The target was an EVE domain-containing protein, and the binder was a helical miniprotein of 89 residues.

Target sequence: MAQYWLFKSEPTTFSIDNLIKSPRQTTCWEGVRNYQARNFMKFMNVGDLGFFYHSNTDPPAIVGIIKVVKAAYPDSFAFDSRSRYFDPRSAPDSPRWFLVDVQFVKKFPQALYLDQLRAIKGLEKMELLRKGSRLSIQPVHPEEWQRVLDFVQKNTKPSSTQK

Starting binder sequence: MSSVVDEILRDIEEALREKPDVTEEDRRAFEEFKRELSKYSPEERYKYLRIALFAAPSEEAAERVRKELPEDLRKVLYSFAELYRKLYG

The predicted pose of the binder on its target:
């Protein structure tokens, strides 16, 4: 059974459009330095799906879907003293931090804004919507995943002329 | 699959040794959770640890997922989640 995730990224740092323009529409998901988020990454399998969420922007939104194409492996940026992601306590034989690789799947025709998400019935307990949630990698329950997709499909034109 | 579970449990053991504000109650919470988890198959341990970590961000998160755990793990879930937040929150 596929697992579902949500990945936060600031669009001024790395947007879904940057991912689309990347080689093979694929990137390593760098910069994770929270242990809870890291541990979620360790549970990811190749083929797992995730929402791409544009955070720290006005308005924040889920903008599309990505797929895990490489499971968790040591974050070599943590070993490089020239990297902004350097961590001197991480070593190749005892890595603290990990990467996954993700690939573009789709961009929503219309971004699904945070305020719209809060109005969807059945998402009240979604971690993204919890007050004080700061997790940049978080799980999405299968029912929550489906409710978001149902909302996106209902608000996607132009299928209204045929049933 | 058991290797991910073992890695996470080992990381928690290391964090318990490194953090100066860890109490005997904290260590006991971890040992009780680890003992209850050990009663399950490798596949079940993977699933239940995943759920327990999904519970960790808050009491609200724990309420949300607690029914997905067997009763013996439910009994130790909140103390484990509180410890995990203390170590990693």
């Amino acid at each position: 059974m596929a697992q579902y995730w949500l990945f936060k990224s600031e669009p001024t740092t790395f947007s879904i459009d940057n991912l689309i323009k990347s080689p093979r529409q694929t990137t390593c998901w760098e910069g994770v330095r929270n242990y809870q988020a890291r541990n979620f990454m360790k549970f990811m399998n190749v083929g797992d799906l995730g929402f791409f969420y544009h955070s720290n922007t006005d308005p924040p939104a889920i903008v599309g879907i990505i797929k895990v194409v490489k499971a968790a492996y040591p974050d070599s940026f943590a070993f490089d003293s020239r990297s902004r992601y350097f961590d001197p306590r991480s070593a190749p034989d005892s890595p603290r931090w990990f990467l996954v690789d993700v690939q573009f799947v789709k961009k929503f025709p219309q971004a699904l804004y945070l305020d719209q998400l809060r109005a969807i019935k059945g998402l009240e307990k979604m971690e993204l919507l919890r007050k004080g949630s700061r997790l940049s990698i978080q799980p999405v329950h299968p029912e929550e995943w489906q409710r978001v997709l149902d909302f996106v499909q209902k608000n996607t034109k132009p299928s209204s002329t045929q049933k | 699959m058991s290797s991910v579970v073992d890695e996470i449990l080992r990381d928690i053991e290391e964090a318990l040794r490194e953090k100066p504000d860890v109490t005997e109650e904290d260590r006991r919470a971890f040992e009780e959770f680890k003992r209850e988890l050990s009663k399950y198959s490798p596949e079940e341990r993977y699933k239940y640890l995943r759920i327990a970590l999904f519970a960790a961000p808050s009491e609200e998160a724990a309420e949300r997922v607690r029914k997905e755990l067997p009763e013996d793990l439910r009994k130790v879930l909140y103390s484990f989640a509180e410890l995990y937040r203390k170590l990693y929150g």

The site on the target included a helical stretch bearing Tyr35, Gln36, Arg38, Asn39, Phe40, Lys42 and Phe43, together with the strand residues Trp5 and Pro139. Gln3, Lys125, Glu127, Arg130, Leu135 and Glu144 also lay at the starting interface, which the binder formed mainly through helices 1, 3, 4 and 5. All structures and effects described here were predicted, and none rested on binding measurements. Each variant was made from, and compared with, the best design available at the time, called the working design.

Changing tyrosine 46 to phenylalanine, in binder helix 3, was predicted to be neutral for binding. Tyr46 had rested against target Phe43 and formed a hydrogen bond to its backbone. Phenylalanine, which lacks the hydroxyl group, kept only the side-chain contact, suggesting that the hydrogen bond added little. The working design retained Tyr46.

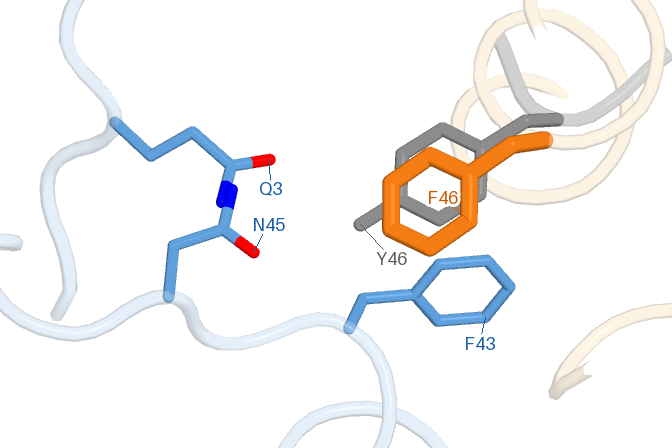
Tyrosine 46 to phenylalanine beside target Gln3, Phe43 and Asn45, with the old side chain in gray, the new one in orange and target residues in blue. The close-ups each come from a single predicted structure, whose polar contacts are dashed; the text follows the consensus of the predictions, so the two can differ.

With valine 4 changed to glutamine in helix 1, the binder was expected to bind the target less well. Val4 had lain against target Lys42 and Phe43. Gln4 exchanged those contacts for a hydrogen bond to the Lys42 backbone, while binder Ile8 gained contact with Lys42. A small nonpolar group probably covered this surface better than a flexible amide, and the change was discarded.

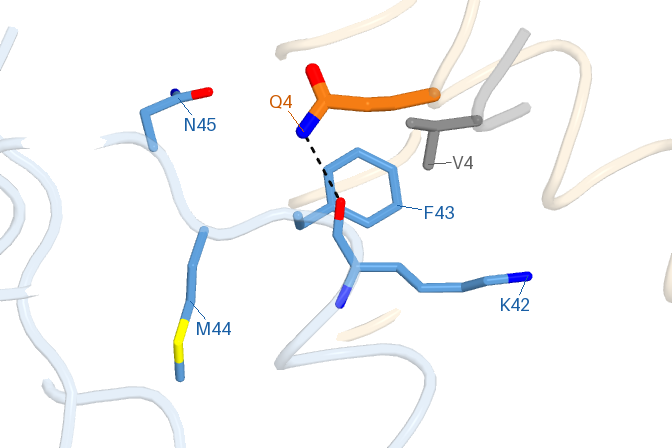
Valine 4 to glutamine, shown with target Lys42, Phe43, Met44 and Asn45.

For the variant combining arginine 50 to threonine in helix 3 with arginine 64 to glycine in helix 4, predicted affinity fell sharply. Arg50 had hydrogen-bonded to target Gln3 and touched Phe43, while Arg64 had met Lys125 and formed a salt bridge with Glu144. The variant could not be placed reliably on the target. Both changes shortened interface side chains, and glycine also tends to destabilize helices, but their effects could not be separated. Neither was kept.

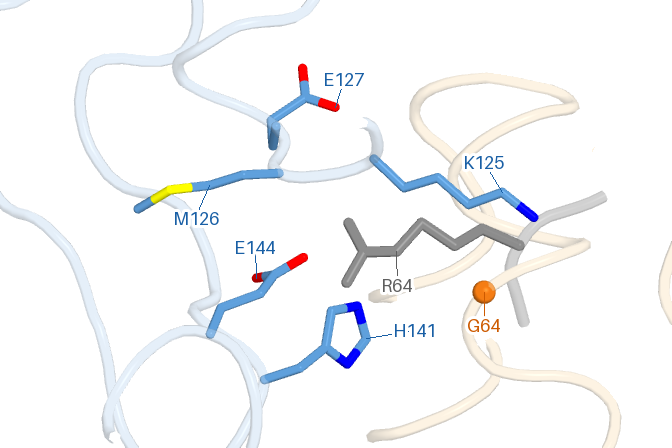
Arginine 64 to glycine, shown with target Lys125, Glu127, His141 and Glu144.

In helix 5, changing tyrosine 84 to arginine greatly reduced predicted binding. The tyrosine had leaned against target Gln36 and hydrogen-bonded to Asn39, whereas the variant gave no dependable model of the complex. Arginine can donate hydrogen bonds, but its flexible, charged side chain was presumably a poor substitute for a rigid ring with a hydroxyl at its tip. Tyr84 stayed.

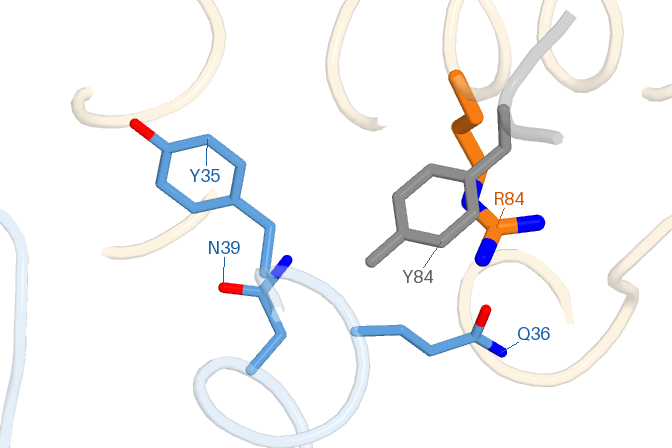
Tyrosine 84 to arginine, shown with target Tyr35, Gln36 and Asn39.

Changing tyrosine 46 to methionine was computed to have essentially no effect on binding. Like phenylalanine, methionine preserved the contact with target Phe43 and gave up the hydrogen bond to its backbone. An aromatic ring therefore seemed unnecessary here, provided that the side chain still reached Phe43. The working design was left as it was.

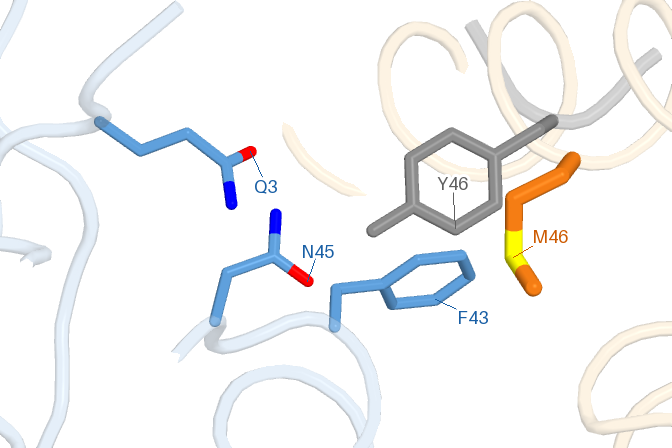
Tyrosine 46 to methionine, shown with target Gln3, Phe43 and Asn45.

Given the change of glutamate 7 to leucine in helix 1, the binder was predicted to bind more weakly. Glu7 had formed a salt bridge with target Lys42, which Leu7 only grazed. The likely cost was the loss of a charge pair with almost no nonpolar contact in return. Glu7 was retained.

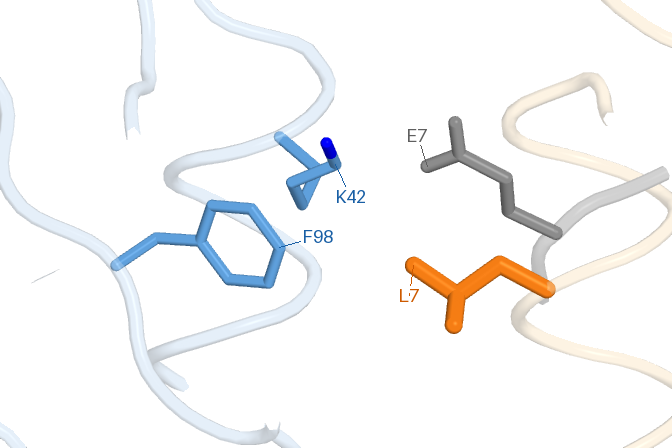
Glutamate 7 to leucine, shown with target Lys42 and Phe98.

For the variant with phenylalanine 54 changed to methionine in helix 3, predicted affinity rose. Phe54 had contacted target Trp5, Phe40 and Pro139, whereas Met54 lay against Pro139 and His141. The contacts alone did not explain the gain, since contact with aromatic residues had been lost. An unbranched, flexible side chain may have fitted this spot more easily than a bulky ring. This variant became the working design.

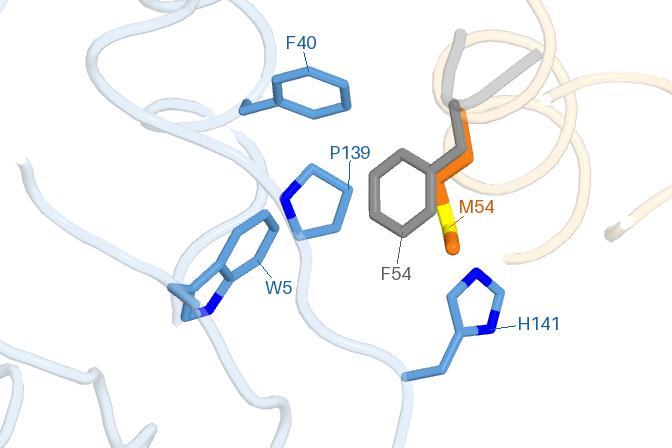
Phenylalanine 54 to methionine, shown with target Trp5, Phe40, Pro139 and His141.

Changing tyrosine 84 to lysine severely weakened modelled binding. As with arginine, no reliable bound arrangement emerged to replace the tyrosine's contacts with target Gln36 and Asn39. Lysine likewise lacked the ring and its fixed hydrogen-bonding geometry, and a positive charge may have been unwelcome on a target helix that already carried Arg38 and Lys42. The change was rejected.

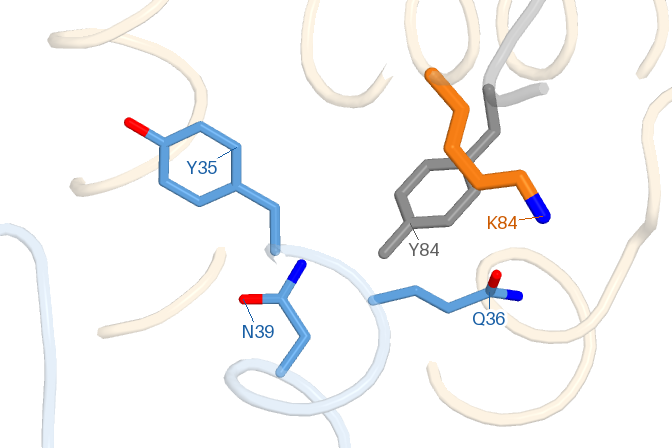
Tyrosine 84 to lysine, shown with target Tyr35, Gln36 and Asn39.

In helix 3, changing proline 57 to lysine was predicted to be detrimental to binding. In the working design, Pro57 touched only target Glu127. Lys57 also reached Phe40 and Leu135 and formed a salt bridge with Glu127, but it brought its positive charge close to target Arg130. Binder Ser58 lost contact with Arg130, while Tyr46 gained a hydrogen bond to target Gln3. Repulsion from Arg130 plausibly outweighed the added contacts, and Pro57 remained.

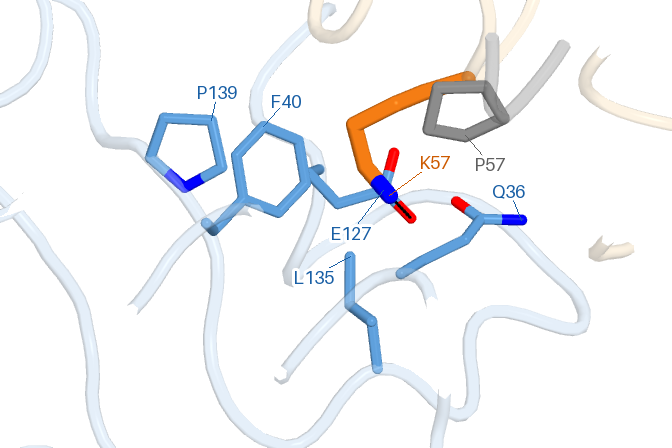
Proline 57 to lysine, shown with target Phe40, Glu127, Leu135 and Pro139.

With arginine 50 changed to leucine, the binder was expected to bind the target better. Arg50 had hydrogen-bonded to target Gln3 and lain against Gln3, Trp5 and Phe43. Leu50 gave up Gln3 and nestled among Trp5, Phe40 and Phe43. A compact hydrocarbon side chain probably suited this aromatic cluster better than a charged one, which is costly to withdraw from water. Leu50 joined Met54 in the working design.

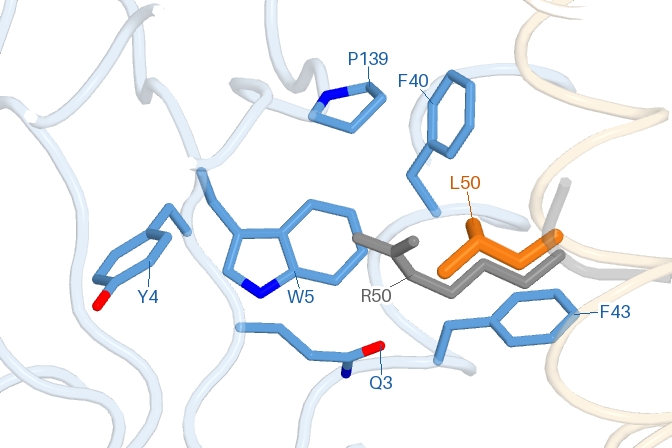
Arginine 50 to leucine, shown with target Gln3, Trp5, Phe40 and Phe43.

For the variant with arginine 64 changed to tyrosine, computed affinity increased. Arg64 had by then contacted target Lys125 and His141, with a hydrogen bond to His141 and a salt bridge to Glu144. Tyr64 lay against Lys125, His141 and Glu144, and its hydrogen bond went to Glu144. The ring may have supplied a broader contact surface while removing a positive charge from beside Lys125, enough to offset the lost salt bridge. Tyr64 was carried forward.

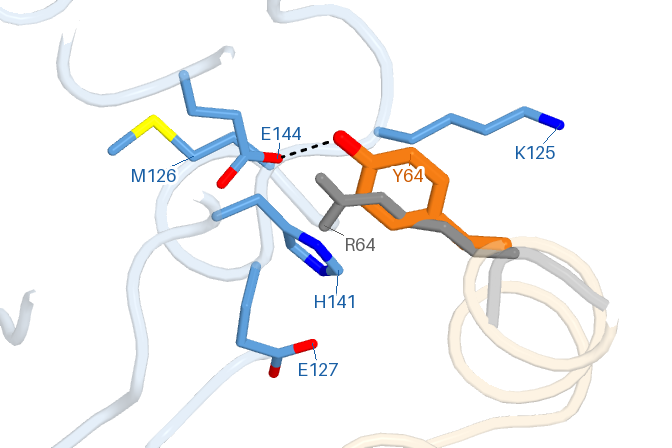
Arginine 64 to tyrosine, shown with target Lys125, Glu127, His141 and Glu144.

In helix 3, changing leucine 53 to tryptophan drastically reduced predicted binding. Leu53 had sat against target Phe40 and Phe43, and the position of the variant on the target was too uncertain to interpret. Although tryptophan is also hydrophobic, its indole was probably too large for the space between the binder helix and these rings. Leu53 was kept.

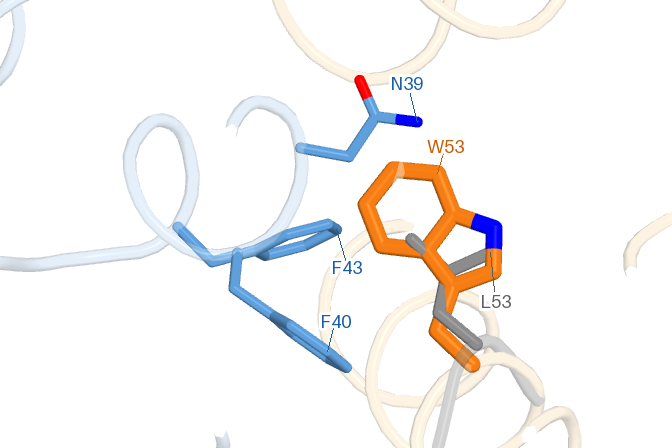
Leucine 53 to tryptophan, shown with target Asn39, Phe40 and Phe43.

Applied together, leucine 50 to methionine and tyrosine 84 to phenylalanine were predicted to be highly detrimental. Leu50 had contacted target Trp5, Phe40 and Phe43, and Tyr84 had engaged Gln36 and Asn39, but the variant yielded no trustworthy complex. Phenylalanine lacked the hydroxyl needed to hydrogen-bond to Asn39, and methionine altered the shape presented to the aromatic cluster. Either or both could have been responsible, and neither was adopted.

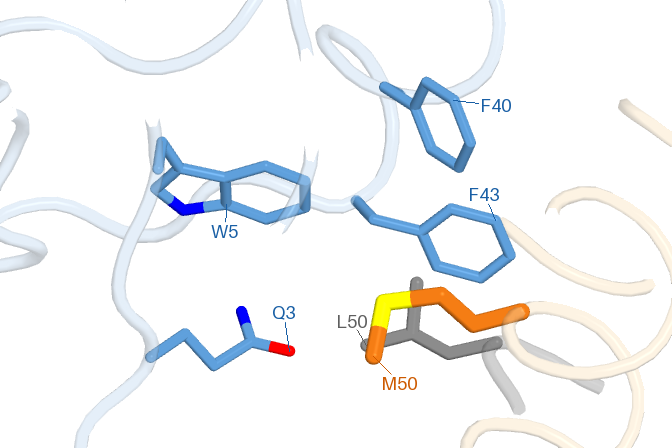
Leucine 50 to methionine, shown with target Gln3, Trp5, Phe40 and Phe43.

Given the change of tyrosine 84 to asparagine, the binder was predicted to bind less well. Asn84 made only marginal contact with target Gln36 and lost the hydrogen bond to Asn39, probably because it was too short. Elsewhere, binder Ile8 gained contact with target Lys42, and binder Asp11 and Glu18 formed salt bridges with target Lys42 and Arg96, respectively, without making up the loss. Tyrosine, which combined reach, a ring and a hydroxyl, stayed in the working design.

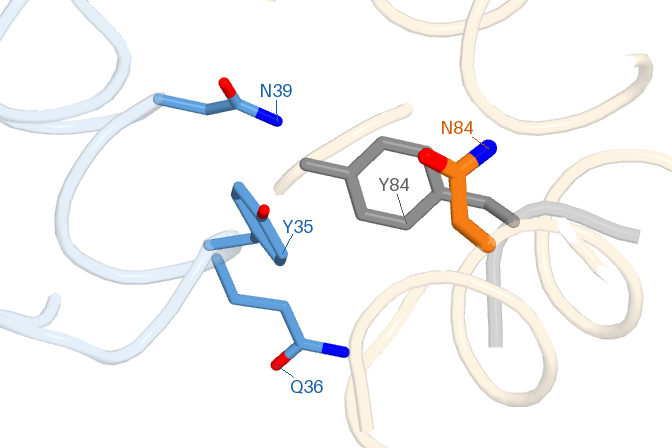
Tyrosine 84 to asparagine, shown with target Tyr35, Gln36 and Asn39.

For the variant returning leucine 50 to arginine, predicted affinity fell. Arg50 recovered its hydrogen bond to target Gln3 and still touched Trp5 and Phe43, but lost the contact that leucine had made with Phe40. The preference for leucine thus held with Tyr64 present, supporting the inference that nonpolar fit mattered more here than the hydrogen bond. Leu50 was retained.

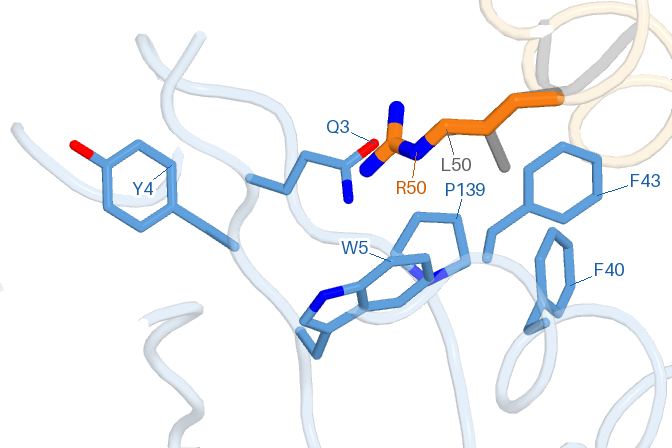
Leucine 50 to arginine, shown with target Gln3, Trp5, Phe40 and Phe43.

In helix 3, changing leucine 49 to lysine greatly weakened modelled binding. Both side chains touched target Phe43, and binder Val5 gained contact with it as well. However, binder Leu53 and Met54, which both reached target Phe40 in the working design, no longer did so. A charge in this nonpolar region may have shifted helix 3 and loosened the neighbouring contacts. The change was discarded.

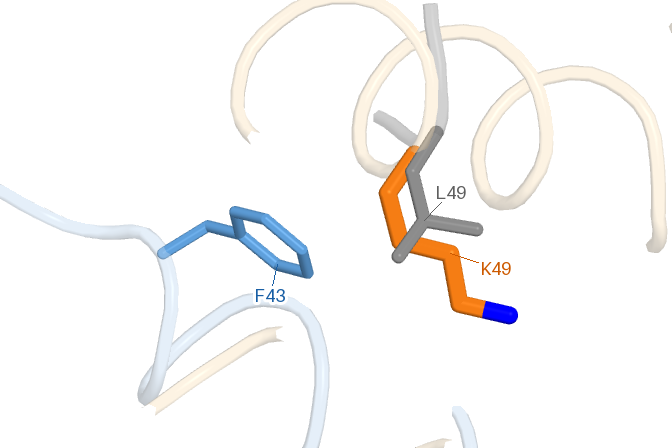
Leucine 49 to lysine, shown with target Phe43.

Changing tyrosine 46 to arginine was predicted to be neutral for binding. Tyr46 at this stage rested against target Phe43 and hydrogen-bonded to Gln3, Asn45 and the Phe43 backbone. Arg46 preserved all of this except the bond to Gln3. Aromatic, aliphatic and charged replacements had all kept contact with Phe43 and fared alike, suggesting a tolerant position. Tyr46 remained.

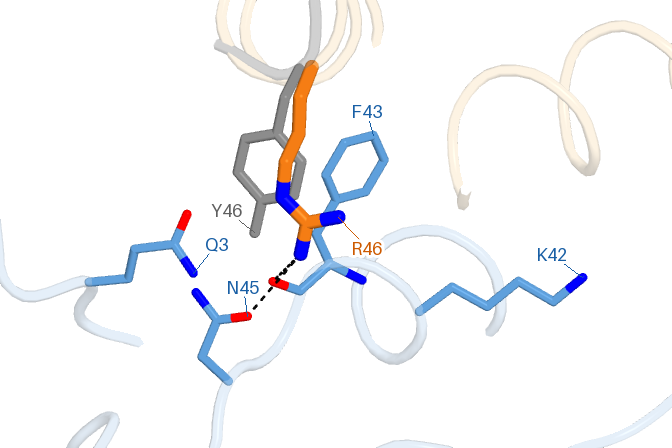
Tyrosine 46 to arginine, shown with target Gln3, Lys42, Phe43 and Asn45.

With methionine 54 changed to glutamate and proline 57 to leucine, the binder was expected to bind more tightly. Glu54 kept methionine's contacts with target Pro139 and His141, lost Phe40 and added a hydrogen bond to His141. Leu57 extended beyond proline's contact with Glu127 to reach Phe40 and Leu135, and binder Ser58 gained a hydrogen bond to target Arg130. Leucine thus covered the same surface as lysine had without placing a charge near Arg130, although neither change was tested alone and the credit could not be divided. Both were kept.

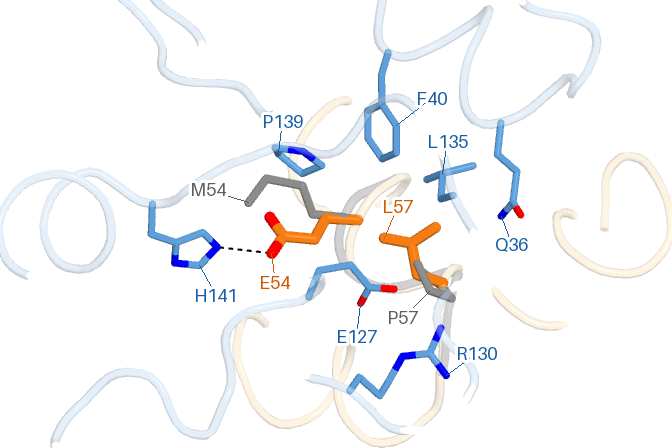
Methionine 54 to glutamate and proline 57 to leucine, shown with target Phe40, Glu127, Arg130, Leu135, Pro139 and His141.

This variant was the best design overall. It differed from the start by Leu50, Glu54, Leu57 and Tyr64, its interface was modelled with confidence, and it was predicted to bind far better than the starting binder.

Final binder sequence: MSSVVDEILRDIEEALREKPDVTEEDRRAFEEFKRELSKYSPEERYKYLLIALEAALSEEAAEYVRKELPEDLRKVLYSFAELYRKLYG

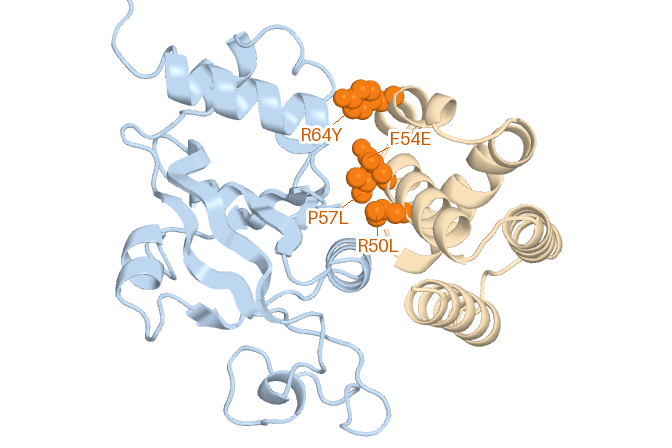
The final complex, with the target in pale blue, the binder in pale orange and side chains that differ from the start as orange spheres.

Taken together, the predictions favored a nonpolar core against target Trp5, Phe40 and Phe43, supplied by leucines at binder positions 49, 50 and 53 and flanked by Val4 and Ile8. Around it they favored Glu7 opposite target Lys42, Tyr84 against Gln36 and Asn39, and Tyr64 among Lys125, His141 and Glu144. At position 54, methionine was preferred to phenylalanine, and glutamate facing His141 did better still when paired with Leu57 against Phe40 and Leu135. Position 46 accepted varied side chains that reached Phe43. The predictions disfavored positive charge at positions 49, 50 and 57, tryptophan's bulk at 53, glutamine at 4, loss of the acid at 7 and every tested replacement of Tyr84. A new hydrogen bond or salt bridge was generally not favored when it cost nonpolar fit in the core or brought like charges together.